Fitting a nanobody to a mixed greasy and charged surface

This site poses a chemical problem: it puts bulky greasy side chains beside charged ones, next to a strand whose backbone can also form hydrogen bonds. A binder has to fill the greasy parts without leaving charges or polar groups unanswered. The target is a DUF2794 domain-containing protein from Brevundimonas, and the binder is a nanobody, a single antibody domain that makes contact mainly through its loops, CDR1 to CDR3.

Target sequence: MSMNPHETGPQIGPVFFDRRELDPILKVYGRMVAQGEWRDYAMAGHKDFAEFAVFRRTGDAPAYRIEKRPALQTRQGQWAVIGEGGQVLRRGRDLPQVLRVFDARRFQVVE

Starting binder sequence: EVQLVESGGGLVQAGGSLRLSCVASGIGANTDGMAWYRQPPGNERDWVATIILKNIQYADSVKGRFTVSRDNAKNTLYLQMNSLEPEDTATYYCWDIFNDIWGQGTLVTVSS

Backbone model:
């Protein structure tokens, strides 16, 4: 790892999505927008996790949150999709696999 | 190779304003995923702000006083710093998160 200031210790900065992580997320987002399901998104970084929230309408509560928790990568996995009620719909180590929860949207949308 | 050059640092009185620039150049340069960090004298580097795609986030200590913006035509990231305090004294760095490239920094000194 390079000598980046943000990597020198705990509590230095928030968790981020990098480009390789954002690309598959944005691909799903674009497809869902094209299908009329989602209209907007927001991102936030926190000390222990990052989130990508998607909205059915601007100003509403998030319909889903895609969450990155790096500390969980060696356990159940750092990636999760969280439903509107706060329920974990899928968790895993492989982001593309976790995102497949949206592939079944048309007939088995999870709550 | 992407290179980042910060500029705009200098000496300013408390309560004053200063605008920093970070110019990205080279093959593949863009400002899609960028951050500002600062290193106060004798201390560790601290996160200041992040701009990734349309999303902007600030550290609590600068929220409401600092504003990040970009000019995509110039591949330039800006940090507008208002209501400066002596505690803002630091070397300010821009970071290209996606390419993992840092600038050399620009010094900001805020006198009381």
């Amino acid at each position: 790892m390079s000598m980046n200031p943000h990597e020198t210790g705990p509590q230095i900065g928030p968790v981020f999505f990098d480009r390789r992580e954002l690309d598959p997320i944005l691909k799903v987002y674009g497809r869902m927008v094209a299908q009329g399901e989602w209209r907007d998104y927001a991102m936030a970084g926190h000390k222990d996790f990052a989130e990508f929230a998607v909205f059915r309408r601007t100003g509403d509560a998030p319909a889903y949150r895609i969450e990155k928790r790096p500390a969980l990568q060696t356990r159940q996995g750092q990636w999760a999709v969280i439903g509107e009620g706060g329920q974990v719909l899928r968790r895993g180590r492989d982001l593309p696999q976790v995102l497949r929860v949206f592939d079944a949207r048309r007939f088995q949308v999870v709550e | 190779e992407v290179q980042l050059v910060e500029s705009g640092g200098g000496l300013v009185q408390a309560g004053g304003s200063l605008r920093l620039s970070c110019v990205a150049s080279g093959i593949g340069a863009n400002t899609d995923g960028m951050a500002w960090y600062r290193q106060p004298p004798g201390n560790e580097r601290d996160w200041v702000a992040t701009i990734i795609l349309k999303n902007i986030q600030y550290a609590d200590s600068v929220k409401g006083r600092f504003t990040v913006s970009r000019d995509n035509a110039k591949n330039t990231l800006y940090l507008q710093m208002n209501s400066l305090e002596p505690e803002d004294t630091a070397t300010y760095y821009c970071w290209d998160i996606f390419n993992d490239i840092w600038g050399q920094g620009t010094l900001v000194t805020v006198s009381s």

Residues are numbered sequentially along each chain shown, not by an antibody scheme. On the target, Phe16, Phe17, Leu22 and Met43 supply greasy surface, Asp18, Arg19 and Asp40 supply charge, and Asp40 to Gly45 lie in the strand. In the starting binder, CDR2 covers Phe16 and the strand, while Phe98 in CDR3 reaches Asp18, Arg19 and Leu22. Everything here, structures and outcomes alike, is computed; no effect has been tested in the laboratory.

Each step changes the baseline, the best design so far.

1. Step 1 combines three mutations: isoleucine 52 to valine and leucine 53 to valine in CDR2, and phenylalanine 98 to tryptophan in CDR3. The old Ile52 packs on target Phe16 and Met43, Leu53 on Leu26, and Phe98 on Asp18, Arg19 and Leu22. How does the trio fare? Prediction: binding is far weaker, and the baseline stays. The model finds no reliable placement for this variant, so there are no new contacts to read and no way to tell which mutation matters.

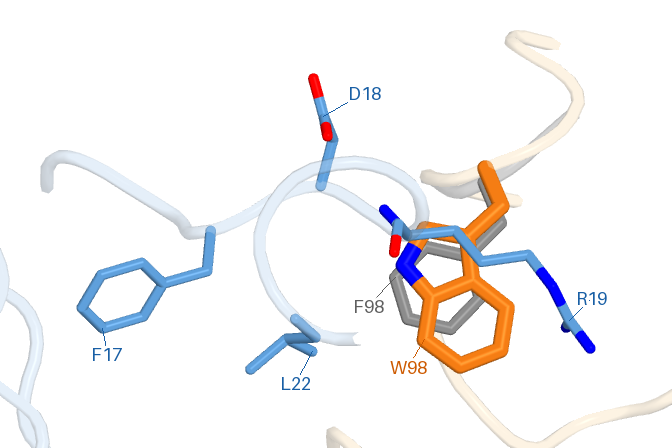
Phenylalanine 98 to tryptophan, laid onto the earlier design's pose, with the old side chain gray, the new one orange, and target Phe17, Asp18, Arg19 and Leu22 blue. Here and below, any dashes link polar atoms that lie close in one sampled model; the text goes by what most predictions agree on, which may be fewer bonds.

2. Step 2 makes one mutation in CDR2, threonine 50 to alanine. Thr50 packs on target Phe16. What happens when its hydroxyl group goes? Prediction: the variant binds more tightly and becomes the new baseline. Ala50 still packs on Phe16, and the side chain of binder Tyr37 now hydrogen-bonds to the backbone of target Ile12. A likely reason is that a small nonpolar side chain suits the greasy ring better than a polar one.

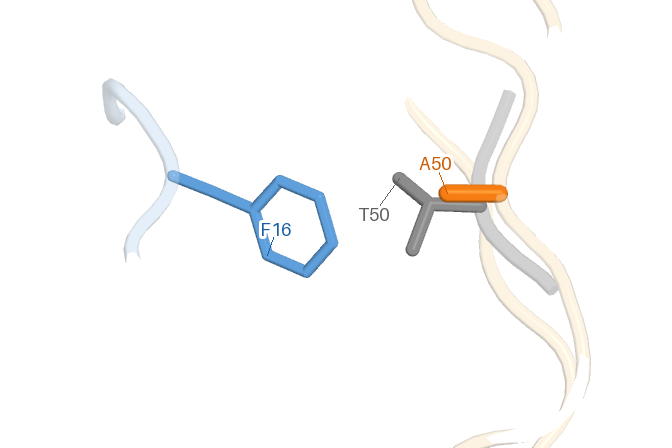
Threonine 50 to alanine, beside target Phe16.

3. Step 3 turns to CDR3 with asparagine 99 to aspartate. Asn99 has no steady contact with the target, though Arg19 is nearby. Does a negative charge here change binding? Prediction: binding stays about the same, so the baseline is kept. Asp99 does form a salt bridge with Arg19, as opposite charges allow. Perhaps the cost of stripping water from both charges offsets the gain.

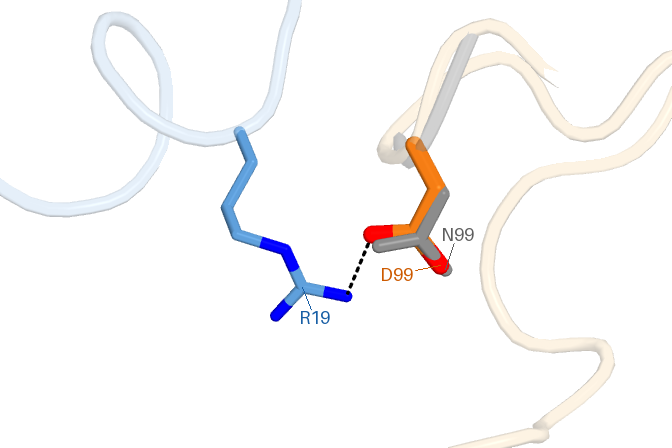
Asparagine 99 to aspartate, with the old binder laid onto the new pose, near target Arg19.

4. Step 4 replaces a greasy CDR2 residue with a polar one, isoleucine 52 to glutamine. Ile52 packs on target Phe16 and Met43. Can glutamine take its place? Prediction: binding is stronger, and Gln52 joins the baseline. It keeps both packing contacts, and its side chain adds a hydrogen bond to the backbone of Phe17, while binder Asn55 loses its bond to the backbone of Met43. Glutamine probably works because it is long enough to pack and polar enough to bond.

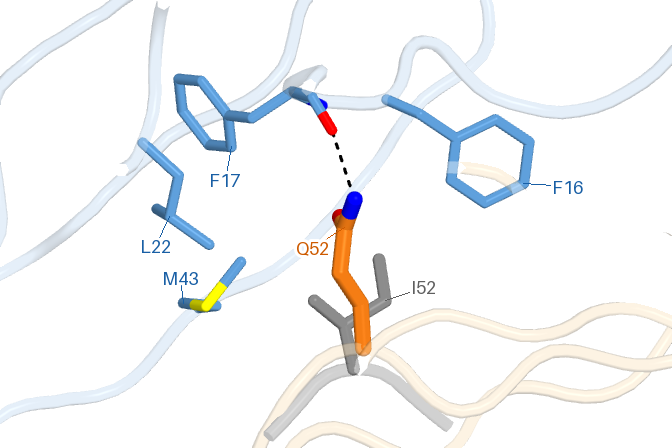
Isoleucine 52 to glutamine, with target Phe16, Phe17, Leu22 and Met43.

5. Step 5 trims the neighboring CDR2 residue, leucine 53 to valine. In the current baseline, Leu53 packs on target Leu22, Leu26, Tyr41 and Met43. How much does the lost length matter? Prediction: a great deal, with far weaker binding, and the baseline is unchanged. Val53 still reaches Tyr41 and Met43 but no longer packs on Leu22 or Leu26. The shorter side chain presumably leaves greasy surface uncovered.

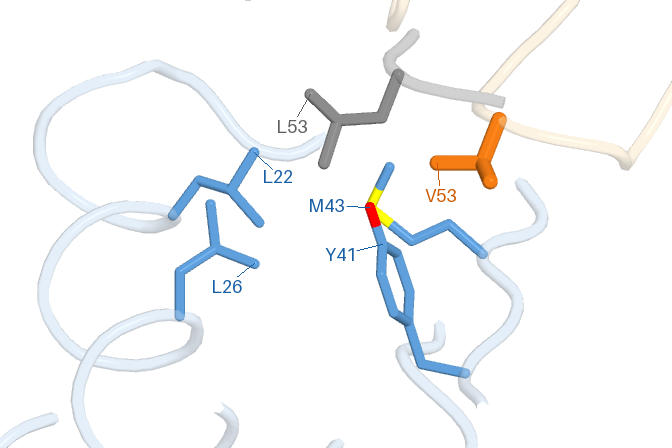
Leucine 53 to valine, with target Leu22, Leu26, Tyr41 and Met43.

6. Step 6 moves to CDR3 and swaps charge for grease, aspartate 100 to leucine. Asp100 makes no steady contact with the target. Does a greasy side chain find something to hold? Prediction: the design binds about as well as before, and the baseline stays. Leu100 packs on target His6, yet that contact brings no clear predicted benefit, and the contacts don't show why.

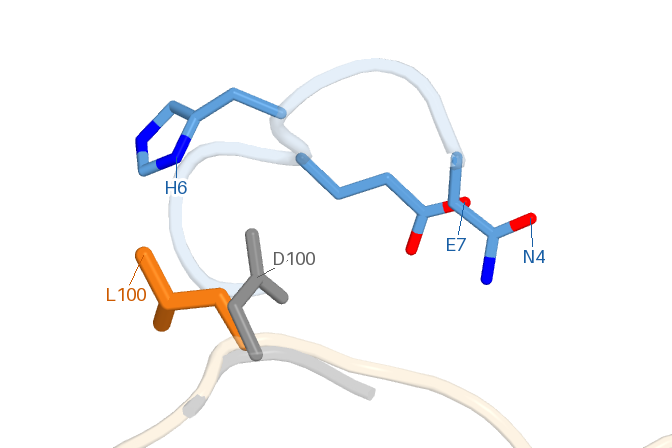
Aspartate 100 to leucine, near target Asn4, His6 and Glu7.

7. Step 7 tests the same position with a small polar residue, aspartate 100 to serine. The old Asp100, again, touches nothing steadily. Is the charge itself needed? Prediction: apparently not, since binding is about level with the baseline, which is retained. Ser100 only grazes target Glu7. Elsewhere Gln52 stops packing on Phe16 and Leu53 on Tyr41, shifts that come with no clear predicted penalty.

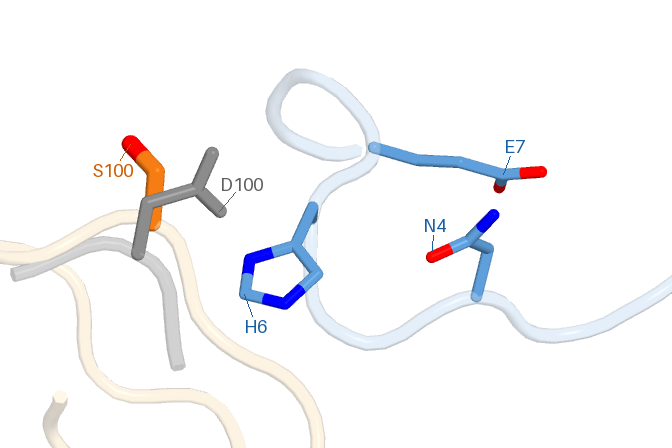
Aspartate 100 to serine, near target Asn4, His6 and Glu7.

8. Step 8 combines leucine 53 to isoleucine and asparagine 55 to threonine in CDR2 with aspartate 100 to tyrosine in CDR3. Leu53 packs on target Leu22, Leu26, Tyr41 and Met43, Asn55 packs on Met43, and Asp100 has no steady contact. What does the combination do? Prediction: it binds more weakly, and the baseline holds. Tyr100 packs on Thr8 and Asp18 and hydrogen-bonds to Asp18, Trp95 gains packing on Gly9, and Thr55 keeps Met43 while its side chain bonds to that residue's backbone. Ile53, however, touches its four old partners only lightly. That loosened greasy contact may outweigh the gains, but the mutations are not separated.

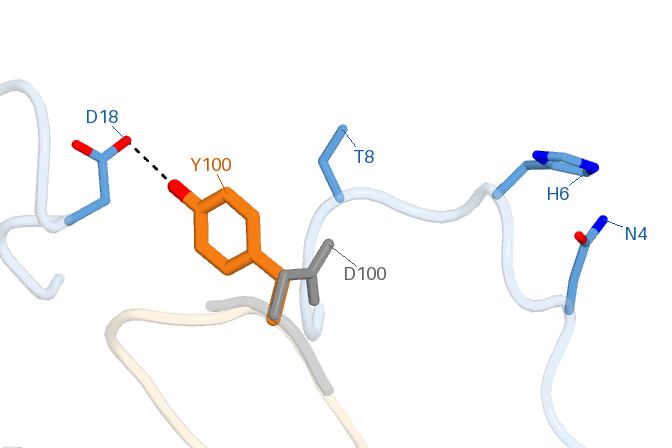
Aspartate 100 to tyrosine, with target Asn4, His6, Thr8 and Asp18.

9. Step 9 pairs asparagine 55 to leucine in CDR2 with phenylalanine 98 to tryptophan in CDR3. Asn55 packs on target Met43, and Phe98 on Asp18, Arg19 and Leu22. Do two bulkier, greasier side chains help? Prediction: this pair binds far more weakly, so the baseline does not move. Trp98 keeps all of Phe98's partners, and Leu55 packs on Met43 and also Ala44; the only listed loss is Leu53's packing on Tyr41. These contacts do not explain so large a drop.

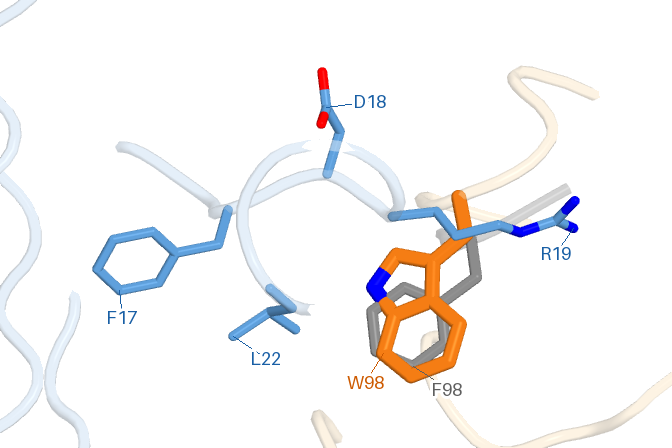
Phenylalanine 98 to tryptophan, with target Phe17, Asp18, Arg19 and Leu22.

10. Step 10 changes two neighbors in CDR3, phenylalanine 98 to leucine and asparagine 99 to aspartate. Phe98 packs on target Asp18, Arg19 and Leu22, while Asn99 has no steady contact. How does this pair behave? Prediction: it binds more tightly, and both mutations enter the baseline. Leu98 keeps the three packing contacts and adds a backbone-to-backbone hydrogen bond with Arg19; Asp99 packs on Arg19 and forms a salt bridge with it. Gln52 loses its packing on Phe16. Asp99 alone made little difference in step 3, so Leu98 or the pairing may matter more, though leucine 98 is not tested by itself.

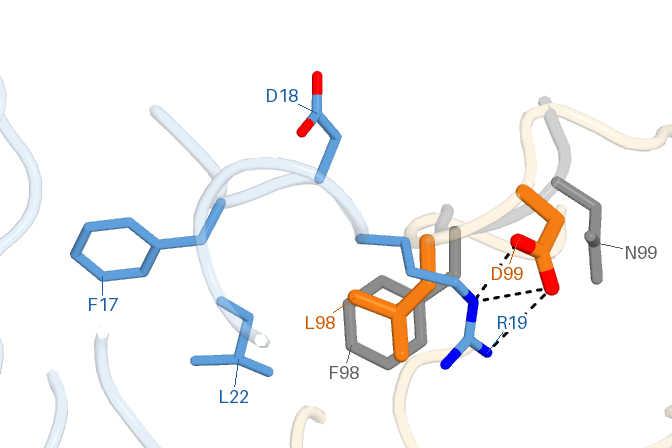
Phenylalanine 98 to leucine and asparagine 99 to aspartate, with target Phe17, Asp18, Arg19 and Leu22.

11. Step 11 brings three mutations: glycine 33 to alanine in CDR1, and leucine 53 to phenylalanine and asparagine 55 to aspartate in CDR2. Gly33 has no steady contact, Leu53 packs on target Leu22, Leu26, Tyr41 and Met43, and Asn55 packs on Met43. What is the net effect? Prediction: binding is stronger, and all three become part of the baseline. Phe53 keeps Leu22 and Met43 but gives up Leu26 and Tyr41. Asp55 packs on Ala42 and Met43, and its side chain hydrogen-bonds to the backbone of Met43. Gln52 packs on Phe16 again but loses its bond to Phe17, Gln57 gains Ala44, and Trp47 loses Gly13. Ala33 still touches nothing. The large aromatic ring and the new hydrogen bond may both contribute, but the credit can't be divided.

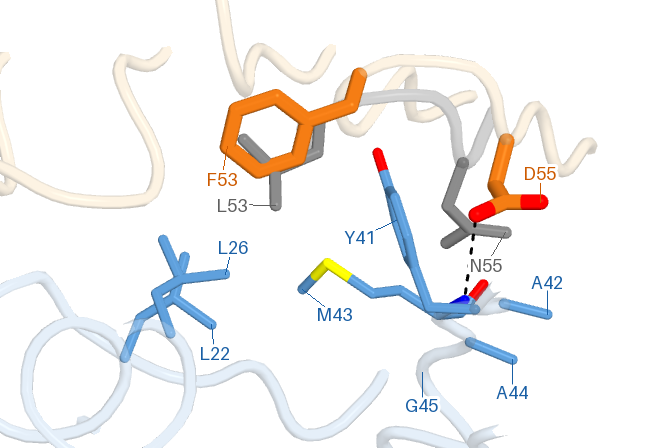
Leucine 53 to phenylalanine and asparagine 55 to aspartate, with target Leu22, Leu26, Tyr41, Ala42, Met43, Ala44 and Gly45.

12. Step 12 makes CDR3 more polar, leucine 98 to glutamine. Leu98 packs on target Asp18, Arg19 and Leu22 and shares a backbone-to-backbone hydrogen bond with Arg19. Can a polar side chain of similar size do the job? Prediction: binding is weaker, and Leu98 stays in the baseline. Gln98 keeps the backbone bond and packing on Arg19 but loses Asp18 and Leu22. A polar side chain is probably a poorer match for greasy Leu22.

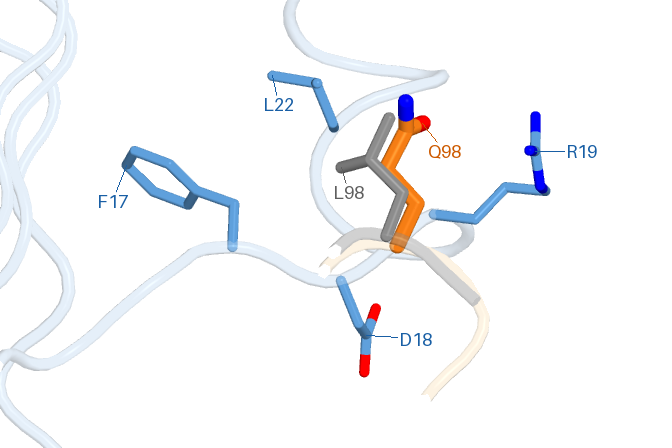
Leucine 98 to glutamine, with target Phe17, Asp18, Arg19 and Leu22.

13. Step 13 introduces two tyrosines, aspartate 55 to tyrosine in CDR2 and leucine 98 to tyrosine in CDR3. Asp55 packs on target Ala42 and Met43 and bonds to Met43's backbone; Leu98 holds Asp18, Arg19 and Leu22. Do the larger rings fit? Prediction: the variant binds far more weakly, leaving the baseline in place. Tyr98 keeps every contact of Leu98. Tyr55 shifts to Tyr41 and Ala42, its side chain bonding to Tyr41's backbone, while Lys54 loses its own bond and packing there and Gln52 loses Met43. Trp47 gains Gly13. Crowding by the bulky Tyr55 is a plausible cause, but the two mutations are not separated.

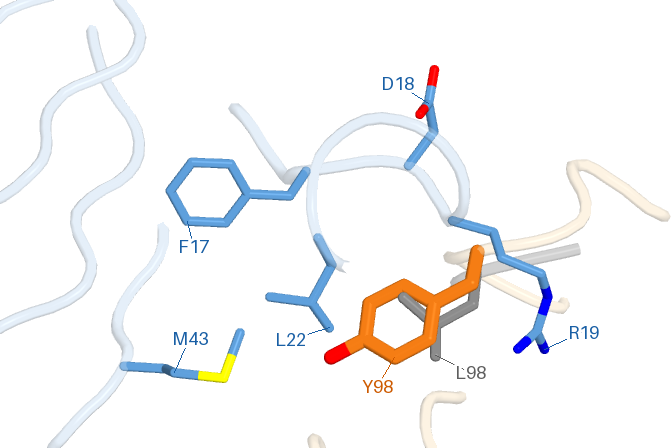
Leucine 98 to tyrosine, with target Phe17, Asp18, Arg19, Leu22 and Met43.

14. Step 14 swaps charge for an aromatic ring in CDR3, aspartate 99 to phenylalanine. Asp99 packs on target Arg19 and forms a salt bridge with it. Can packing alone suffice? Prediction: the mutant binds more weakly, and Asp99 remains in the baseline. Phe99 still packs on Arg19, but the salt bridge is gone. The likely reason is that a neutral ring cannot balance arginine's positive charge.

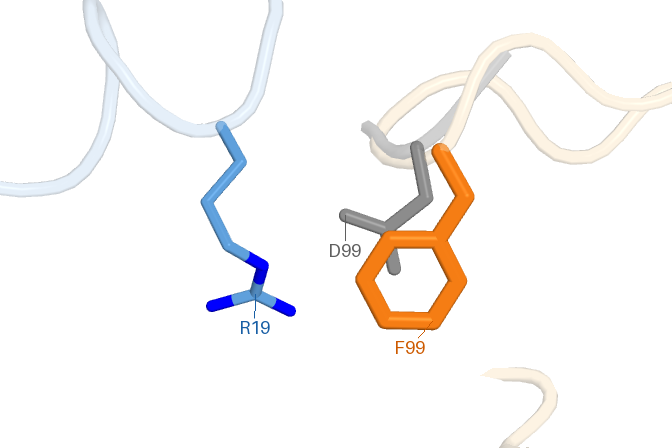
Aspartate 99 to phenylalanine, near target Arg19.

15. Step 15 returns to CDR2 with aspartate 55 to methionine. Asp55 packs on target Ala42 and Met43 and hydrogen-bonds to Met43's backbone. Is that bond essential? Prediction: it seems not to be, because binding is about the same; the baseline is kept. Met55 packs on Tyr41, Ala42 and Met43 without the bond, and Tyr37 loses its packing on Ile12. Extra greasy contact may make up for the lost polar one.

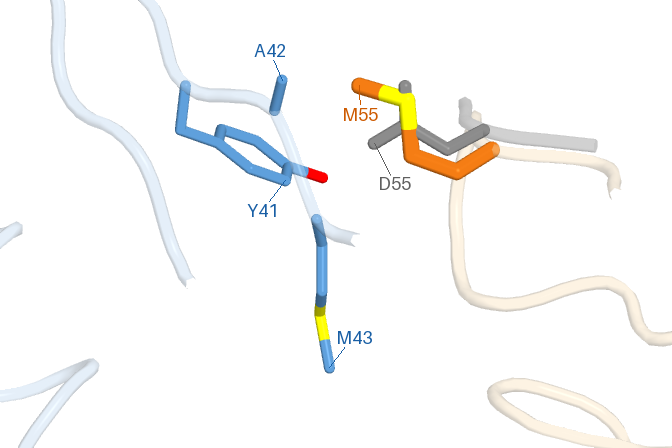
Aspartate 55 to methionine, with target Tyr41, Ala42 and Met43.

16. Step 16 mutates a CDR2 residue that touches nothing on the target, isoleucine 56 to proline. Can such a position still matter? Prediction: it can, as binding is weaker and the baseline stands. Pro56 makes no contact either, but neighboring Asp55 loses its packing on Ala42 and Met43 and its bond to Met43's backbone, while Trp47 gains Gly13. Proline's rigidity may disturb the loop around it.

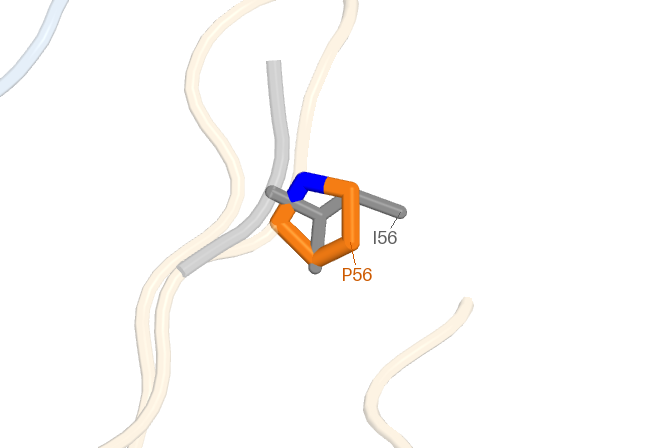
Isoleucine 56 to proline, with no target residue close enough to be drawn.

17. Step 17 changes both CDR3 neighbors, leucine 98 to serine and aspartate 99 to glutamate. Leu98 packs on target Asp18, Arg19 and Leu22 and shares the backbone bond with Arg19; Asp99 packs on Arg19 and pairs with its charge. What does the new pair keep? Prediction: too little, with far weaker binding and no change to the baseline. Glu99 preserves both the packing and the salt bridge, and Ser98 keeps the backbone bond but packs only on Arg19. Trp47 gains Gly13. The small, polar Ser98 probably leaves Leu22 uncovered, though glutamate's share is unknown.

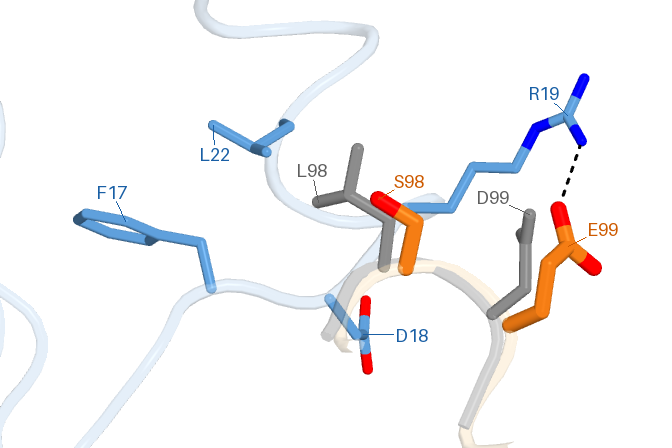
Leucine 98 to serine and aspartate 99 to glutamate, with target Phe17, Asp18, Arg19 and Leu22.

The best design is therefore the baseline set in step 11, which is predicted to bind far more tightly than the starting binder.

Final binder sequence: EVQLVESGGGLVQAGGSLRLSCVASGIGANTDAMAWYRQPPGNERDWVAAIQFKDIQYADSVKGRFTVSRDNAKNTLYLQMNSLEPEDTATYYCWDILDDIWGQGTLVTVSS

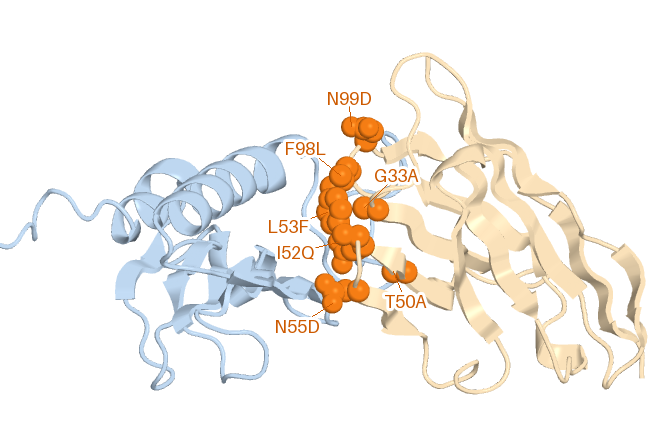
The whole final complex, with the target pale blue, the binder pale orange, and the side chains that differ from the start as orange spheres.

What does this target want from a binder? The predictions favor a greasy CDR2 residue at position 53, large enough to cover Leu22 and Met43: leucine serves, phenylalanine sits in the best design, and valine is much worse. Small, nonpolar alanine at 50 suits Phe16. Glutamine at 52 is favored over isoleucine, although its hydrogen bond to Phe17 is absent from the final model, so that bond may not be the whole reason.

Position 55 tolerates aspartate or methionine against Ala42 and Met43; leucine and tyrosine appear only in much weaker combinations. Position 56 touches nothing, but proline there is best avoided. Lys54, which pairs with Asp40, and Gln57, which bonds to Gly45's backbone, look useful in the model but were never mutated.

In CDR3, the predictions favor leucine at 98, packed on Leu22, over glutamine. Serine, tyrosine and tryptophan there occur only in poor combinations, so their individual effects remain uncertain. A negative charge at 99 answers Arg19: aspartate is preferred to phenylalanine once Leu98 is present, though it made little difference beside Phe98. Position 100 is permissive, with aspartate, leucine and serine about equal. The broad lesson is to match grease with grease and charge with opposite charge, and to remember that a longer list of contacts does not guarantee stronger predicted binding.